# Side-chain preferences of a minibinder against ribosomal protein S1p

The target is SSU ribosomal protein S1p from an uncultured Gammaproteobacteria bacterium, possibly a single domain of it: MEEDDFMSYASTHKKGSIVEVTVAEVTSSGAVVELADEITGYLKAGEISEERVDDVSTVLKVGDKIEVAIVNIDRKTRNISVSIKAKNSAEEKAAMANYNKQSSDAVEGATLGDLLKKAKQ

The starting design is an 88-residue minibinder: SKEIEKAVDDLVIVIIYLMKKKYSNVIVKVKKFKILIYLAKRRKSWIILFKPKKGADKKIAKRIYRKLKKKLRKLLPKKKIRFKYLDN

In silico complex, binder last:
Amino acid sequence: MEEDDFMSYASTHKKGSIVEVTVAEVTSSGAVVELADEITGYLKAGEISEERVDDVSTVLKVGDKIEVAIVNIDRKTRNISVSIKAKNSAEEKAAMANYNKQSSDAVEGATLGDLLKKAKQ
Amino acid sequence: SKEIEKAVDDLVIVIIYLMKKKYSNVIVKVKKFKILIYLAKRRKSWIILFKPKKGADKKIAKRIYRKLKKKLRKLLPKKKIRFKYLDN
């Protein structure tokens, strides 16, 4: 029984994973991206940035390496959807969680003055 | 004011230093203005969270934030830095 590259990728990656992908094709409405050898996904124009993107080819070029979040893996249709906006939001959320944890536990943090002295050494 | 400009210049020096040393998850306290700045390294970017503490003058905090962001982007145009102002 021959193992399917798509199913292998789907078993090792999940919704919310942040991966580096390569832009394989660009249209005005989106981009096809390569997640791994022979594994592709789709990035819609609306998932690129908070600002409106009318033509994806003005902001992405074939061969570009970009970071995205996997937002859906549909095993039946073999479609993978990715999003730059979701990646940015996940990174901000993780940073806020780390900040909240550290700031609640911090008795004495590094002051600007102390760090400035180290930087000028 | 000169106090604001000094704080911004000092923050620029410290943040660039921290980035060069590749320190991540660092909190920088600006006690004079009651501001906390959190610096985190991601794979291909930096995240800077800027939080005025309770009791901070929000107009001054916003001015420091905007000046800091502007200077860092000018001095480090090749670095991907994402800024977020935390207003709670």

The site lies mainly in the target's C-terminal portion. A target helix bearing Glu91, Glu92, Ala95, Met96 and Tyr99 crosses the binder's sheet, and the following loop pairs with the binder's first strand. Beyond it, target Leu112, Leu115 and Leu116 meet the binder's first helix. All structures and effects on binding described here are computed rather than measured, and may be mistaken.

## 1. Y17L/Y38F

Binder Tyr17, in the first helix, lies against target Lys118 and Ala119, while binder Tyr38, in the second strand, covers target Ala95, Asn98 and Tyr99. The double mutant scores above the starting design and becomes the best design so far. The leucine reaches only Ala119, the phenylalanine retains the old partners, and binder Ile47 gains contact with target Glu92. The hydroxyl at position 38 seems dispensable, although neither mutation can be credited alone.

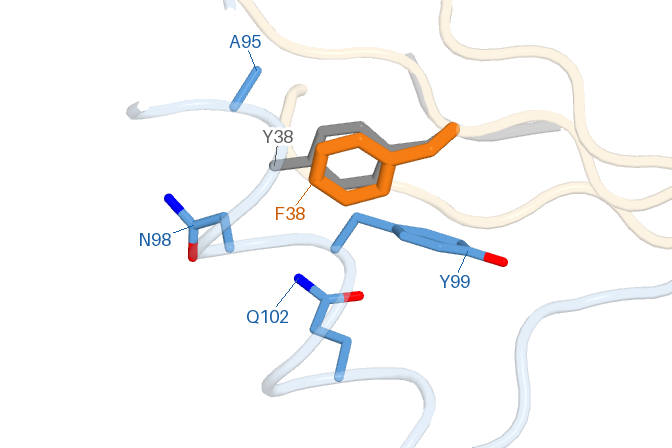
Y38F beside target Ala95, Asn98 and Tyr99, with the old side chain gray, the new one orange and target residues blue. The close-ups each come from a single predicted structure, whose polar contacts are dashed; the text follows the consensus of the predictions, so the two can differ.

## 2. I27K/K84N

Binder Ile27, in the first strand, contacts target Tyr99, Gln102, Ser103 and Gly109 and pairs its backbone with target Ala110. Binder Lys84, in the fourth strand, grazes target Glu92. This mutant comes out far behind in the prediction and is discarded. No reliable complex emerges. Placing a charge in the isoleucine's closely packed position is the likelier cause, though it is not isolated.

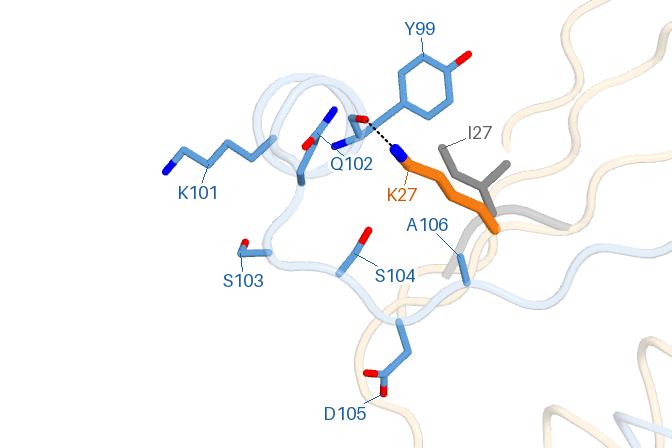
I27K with target Tyr99, Gln102 and Ser103.

## 3. K29D/I60K

In the first strand, binder Lys29 forms a salt bridge with target Glu108, touches target Gly109 through Thr111, and makes backbone hydrogen bonds with target Ala110 and Leu112. Binder Ile60, in the second helix, has no lasting target contact. The pair is expected to hurt and is not kept. The aspartate preserves only the backbone pairing. It may be repelled by Glu108, or the lysine at position 60 may unsettle the binder's fold.

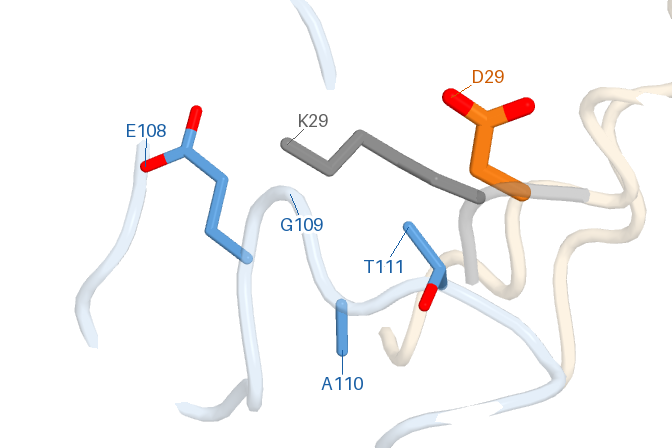
K29D along the target loop from Glu108 to Thr111.

## 4. K31S/R42K

Binder Lys31, in a loop, rests against target Thr111, and binder Arg42, in the second strand, against target Glu91 and Ala95. With both shortened, the mutant scores below the best design so far and is dropped. The model cannot place it with confidence, so the contacts do not reveal which mutation is responsible.

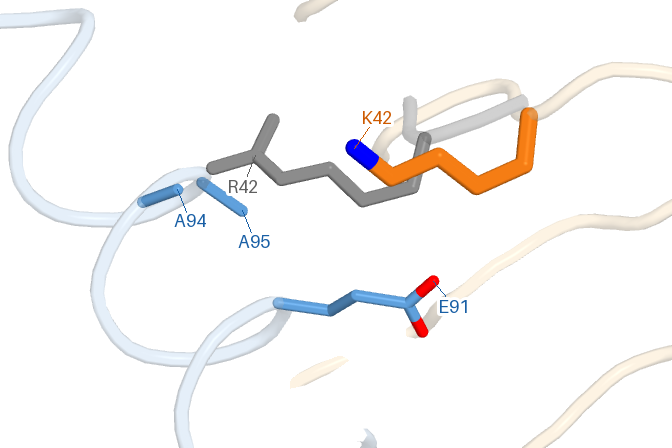
R42K near target Glu91, Ala94 and Ala95.

## 5. K84I

Binder Lys84, with its marginal contact to target Glu92, now changes alone. By the model, the mutant is less likely to bind, and lysine stays. The isoleucine settles against Glu92, while binder Lys29 loses its salt bridge to target Glu108. A positive charge probably suits this acidic part of the target better than added nonpolar surface.

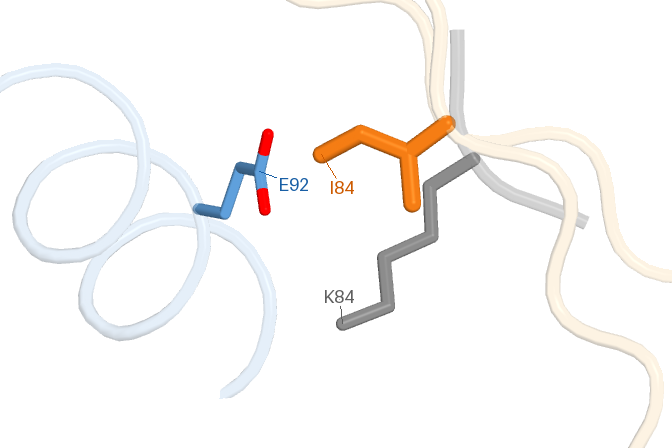
K84I next to target Glu92.

## 6. L36N

Binder Leu36, in the second strand, only brushes target Tyr99. Its replacement by asparagine is expected to help and is carried forward. Binder Asn36 both lies against Tyr99 and hydrogen-bonds to it. The gain belongs to this single mutation, and plausibly arises because an amide can engage the tyrosine's polar hydroxyl, which leucine cannot do.

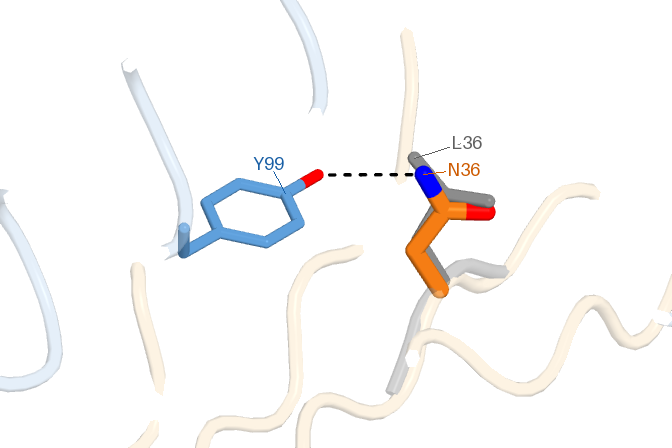
L36N next to target Tyr99.

## 7. N25R/L86P

Binder Asn25, in the first strand, makes a backbone hydrogen bond to target Gln102, and binder Leu86, in the fourth, contacts target Met96. The mutant scores far below the best design so far and is rejected. Its position on the target is uncertain. Proline lacks the amide hydrogen used in strand pairing and may distort the sheet, but the bulky arginine could also contribute.

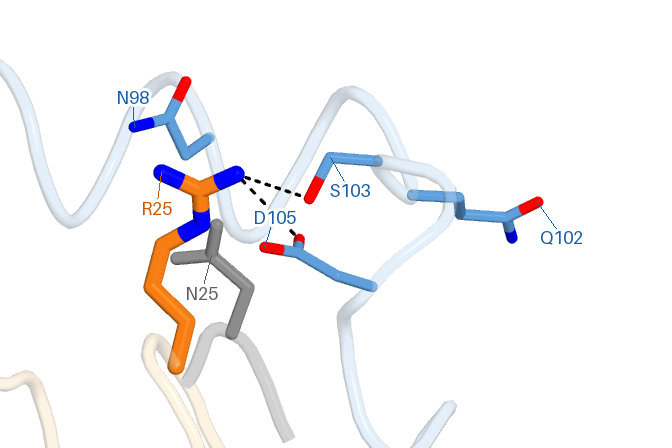
N25R with target Asn98, Gln102, Ser103 and Asp105.

## 8. K29N

This mutation removes the charge of binder Lys29, which forms a salt bridge with target Glu108 and touches target Gly109. The prediction is essentially unchanged, so lysine is retained. The asparagine hydrogen-bonds to Glu108 and keeps the backbone pairing with target Ala110 and Leu112. The salt bridge therefore appears to be replaceable.

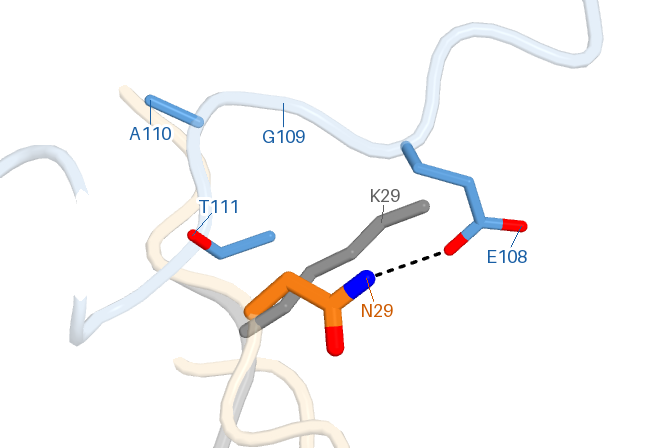
K29N beside target Glu108, Gly109, Ala110 and Thr111.

## 9. R82M/L86R

In the fourth strand, binder Arg82 forms salt bridges with target Glu91 and Glu92 and hydrogen bonds with target Asn88, although it sits near the like charge of target Lys87. Binder Leu86 contacts target Met96. Changing both is expected to hurt greatly, and neither mutation is kept. The methionine touches Asn88 and Glu92 without those polar bonds, while the new arginine bridges to Glu92 and still meets Met96. The relocated charge apparently cannot replace the original network, though losing the leucine may matter too.

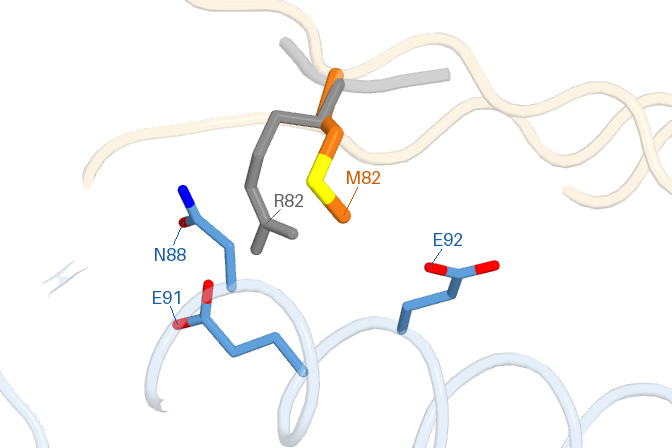
R82M with target Asn88, Glu91 and Glu92.

## 10. L18Q/I27E

Binder Leu18, in the first helix, makes slight contact with target Leu115, and binder Ile27 sits against target Tyr99, Gln102 and Ser103. The model makes this mutant far less likely to bind, and it is set aside. No dependable arrangement is found. Both charges tried at position 27 accompany large losses, which suggests a need for a nonpolar residue, although each comes with a second mutation.

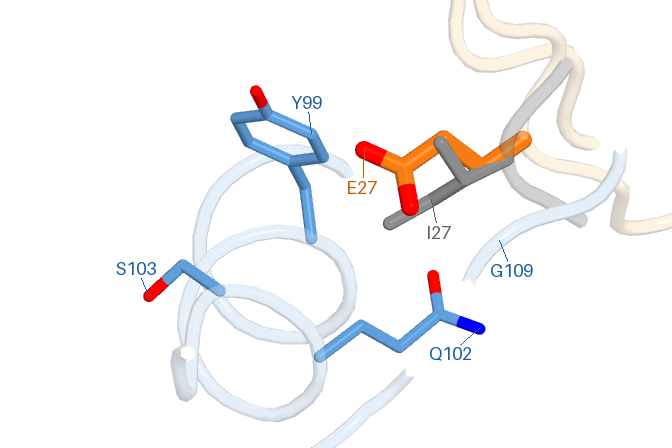
I27E among target Tyr99, Gln102, Ser103 and Gly109.

## 11. L49F

Binder Leu49, in the third strand, contacts target Ala95 and Met96. Phenylalanine comes out behind in the prediction, so leucine remains. The ring keeps both partners and reaches target Glu92, which also gains a salt bridge from binder Lys84. However, binder Ile47 loses target Ala95, suggesting that the extra bulk disturbs the neighbouring fit.

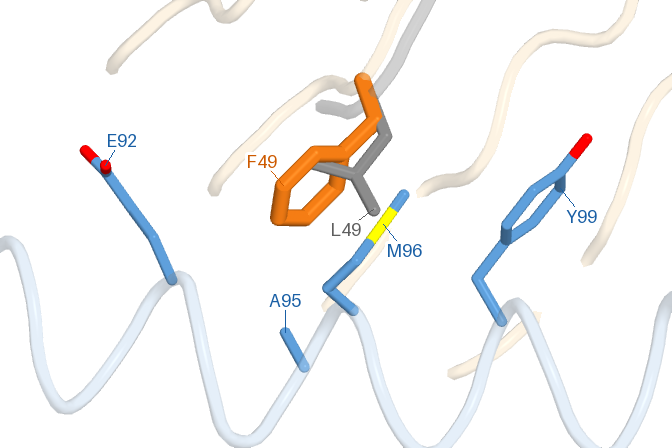
L49F facing target Glu92, Ala95, Met96 and Tyr99.

## 12. L18R

Here binder Leu18, which only skims target Leu115, is the sole residue changed. The mutant scores far below the best design so far and is abandoned. The arginine touches Leu115 just as lightly, and binder Lys29 loses its seemingly replaceable salt bridge. These contacts do not explain so large a loss. The leucine may instead support the binder's own core.

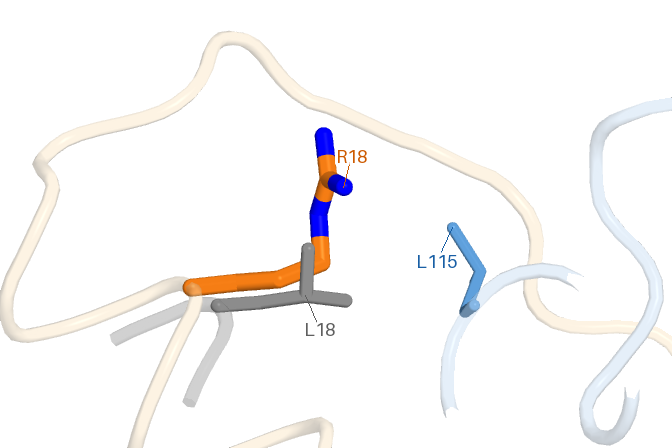
L18R near target Leu115.

## 13. L17W/R42E

Binder Leu17 contacts target Ala119, and binder Arg42 lies against target Glu91. The double mutant comes out ahead in the prediction and becomes the best design so far. The tryptophan spans target Lys118 and Ala119, the glutamate still touches Glu91, and binder Phe38 loses target Ala95. Broader coverage by the indole ring is an easier explanation than one acid beside another, but the two mutations are not separated.

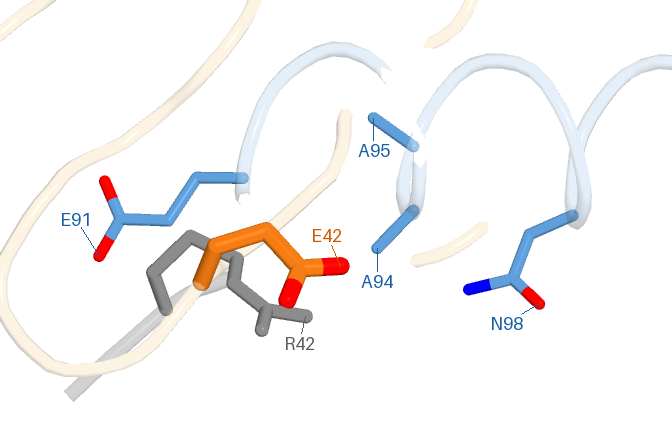
R42E with target Glu91, Ala94, Ala95 and Asn98.

## 14. K29T/E42I

Binder Lys29 now touches target Gly109 in addition to its backbone pairing, and binder Glu42 contacts target Glu91. The mutant scores about level with the best design so far, which stands. The threonine keeps only the backbone bonds and the isoleucine still meets Glu91, while binder Ile47 loses target Glu91 and Glu92. Unless opposing effects cancel, position 42 does not need a negative charge.

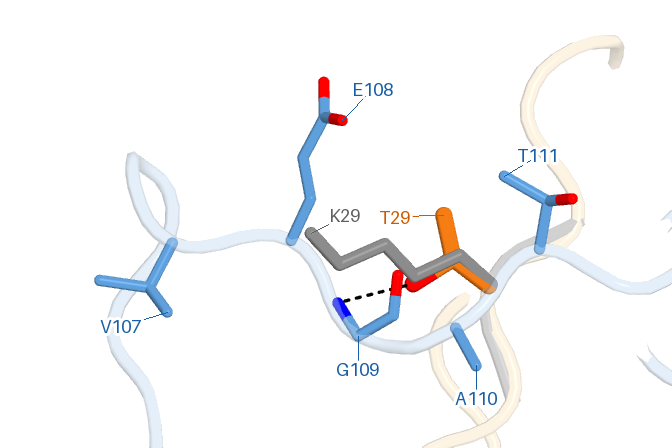
K29T along the target loop from Val107 to Thr111.

## 15. F38V/K51E

Binder Phe38 covers target Asn98 and Tyr99, and binder Lys51, in the third strand, also reaches that tyrosine. Together the mutations are expected to make little difference, and they are not adopted. The valine keeps only Tyr99, while the glutamate touches it and adds a hydrogen bond. That bond may offset the loss of the ring, or both positions may simply be tolerant.

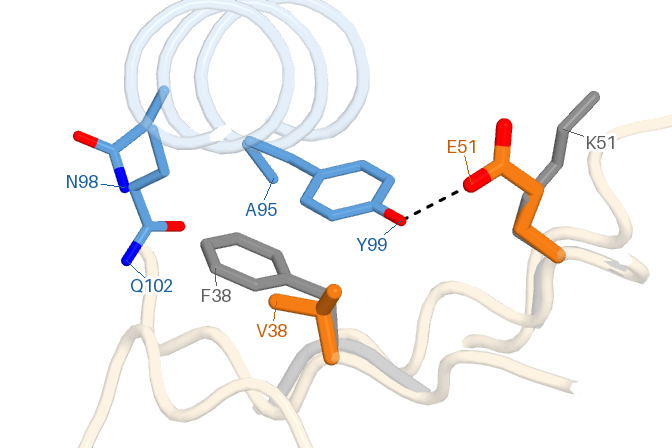
F38V and K51E around target Asn98 and Tyr99.

## 16. N36M/S45N

Binder Asn36 hydrogen-bonds to target Tyr99, whereas binder Ser45, in the third strand, hardly reaches target Glu91. This mutant is less likely to bind, by the model, and is discarded. The new asparagine hydrogen-bonds to Glu91, but the methionine touches Tyr99 without such a bond, and binder Ile27 loses target Tyr99 and Ser103. As with L36N, a polar partner for the tyrosine seems preferred, although S45N may share the cost.

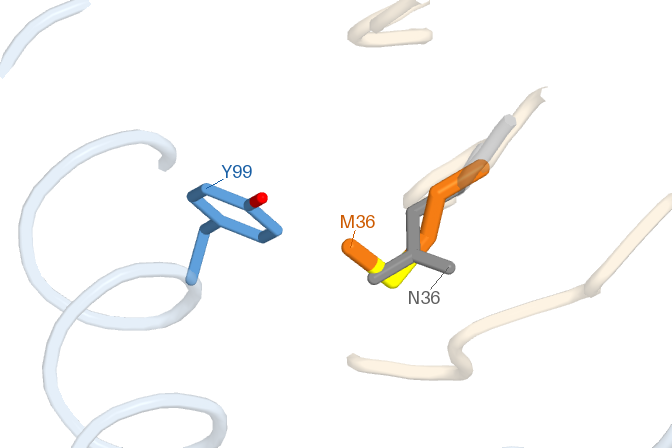
N36M beside target Tyr99.

## 17. F38Y/I47M

Binder Phe38, against target Asn98 and Tyr99, reverts to tyrosine, and binder Ile47, on the third strand against target Glu91, Glu92 and Ala95, becomes methionine. The prediction puts this mutant behind, so neither change is kept. The tyrosine regains Ala95, but the methionine holds only Glu92. Binder Arg82 also loses a hydrogen bond to target Asn88, and binder Glu42 comes close to the like charge of Glu91. A branched side chain may fit position 47 better, though the restored hydroxyl could contribute.

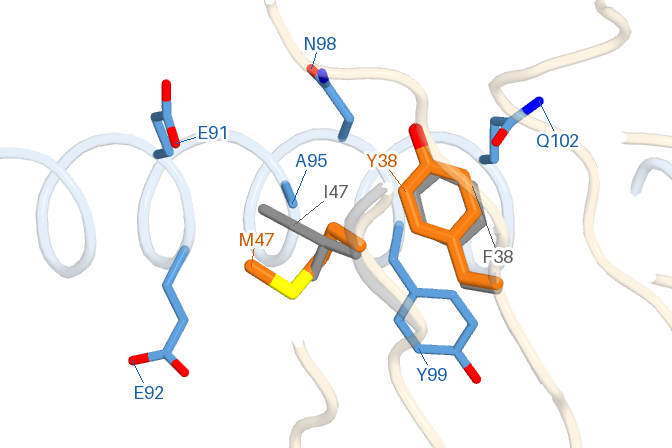
F38Y and I47M with target Glu91, Glu92, Ala95, Asn98 and Tyr99.

## 18. K29T

Binder Lys29, which touches target Gly109 and pairs with target Ala110 and Leu112, changes to threonine on its own. The mutant comes out roughly even in the prediction, and lysine stays. The Gly109 contact disappears while the backbone bonds persist, supporting the inference that this position works mainly through its main chain.

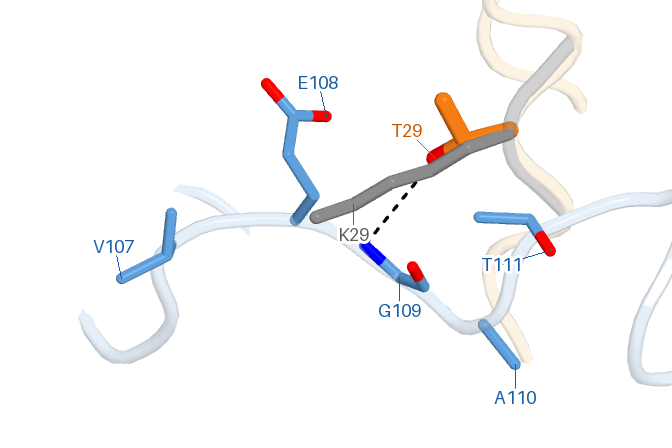
K29T beside target Glu108, Gly109, Ala110 and Thr111.

## The best design and what the target favors

The best design overall is mutant 13, which differs from the start by Y17W/L36N/Y38F/R42E. It scores far above the starting design, and its interface is predicted with confidence.

Its sequence is: SKEIEKAVDDLVIVIIWLMKKKYSNVIVKVKKFKINIFLAKERKSWIILFKPKKGADKKIAKRIYRKLKKKLRKLLPKKKIRFKYLDN

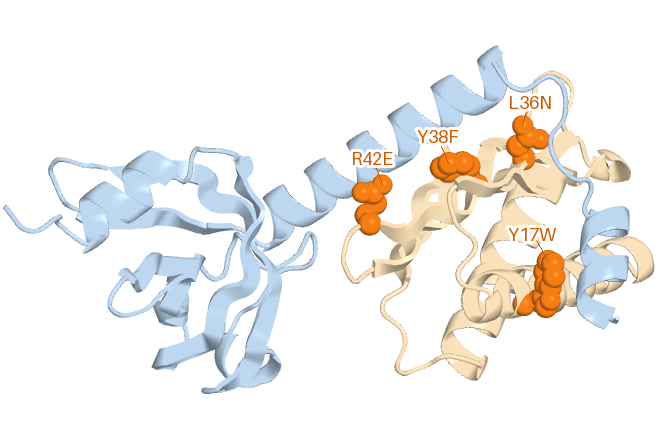
The whole final complex, with the target pale blue, the binder pale orange and the side chains that differ from the start as orange spheres.

The predictions favor a nonpolar face on the binder's first helix, where Leu11, Ile13 and Val14 meet the target's Leu112, Leu115 and Leu116. Binder Trp17 extends that surface, although its benefit is seen only together with R42E. The binder's first strand pairs with the backbone of target Ala110 and Leu112. On that strand, position 27 appears to want a nonpolar side chain, while position 29 accepts lysine, asparagine or threonine.

Across the binder's sheet, the clearest predicted gain comes from Asn36, a hydrogen-bonding partner for target Tyr99. Medium-sized aliphatic residues at binder positions 47 and 49 suit the patch around target Ala95, and binder Arg82 and Lys84 complement the acidic surface around target Glu92. Binder positions 38, 42 and 51 seem more permissive. Binder Arg43 and Lys44 form salt bridges with target Glu67 and Glu20 respectively, but remain untested.

The predictions argue against arginine at binder position 18, phenylalanine at 49 and isoleucine at 84. On the weaker evidence of double mutants, they also disfavor a charge at 27, aspartate at 29, proline at 86 and removal of binder Arg82.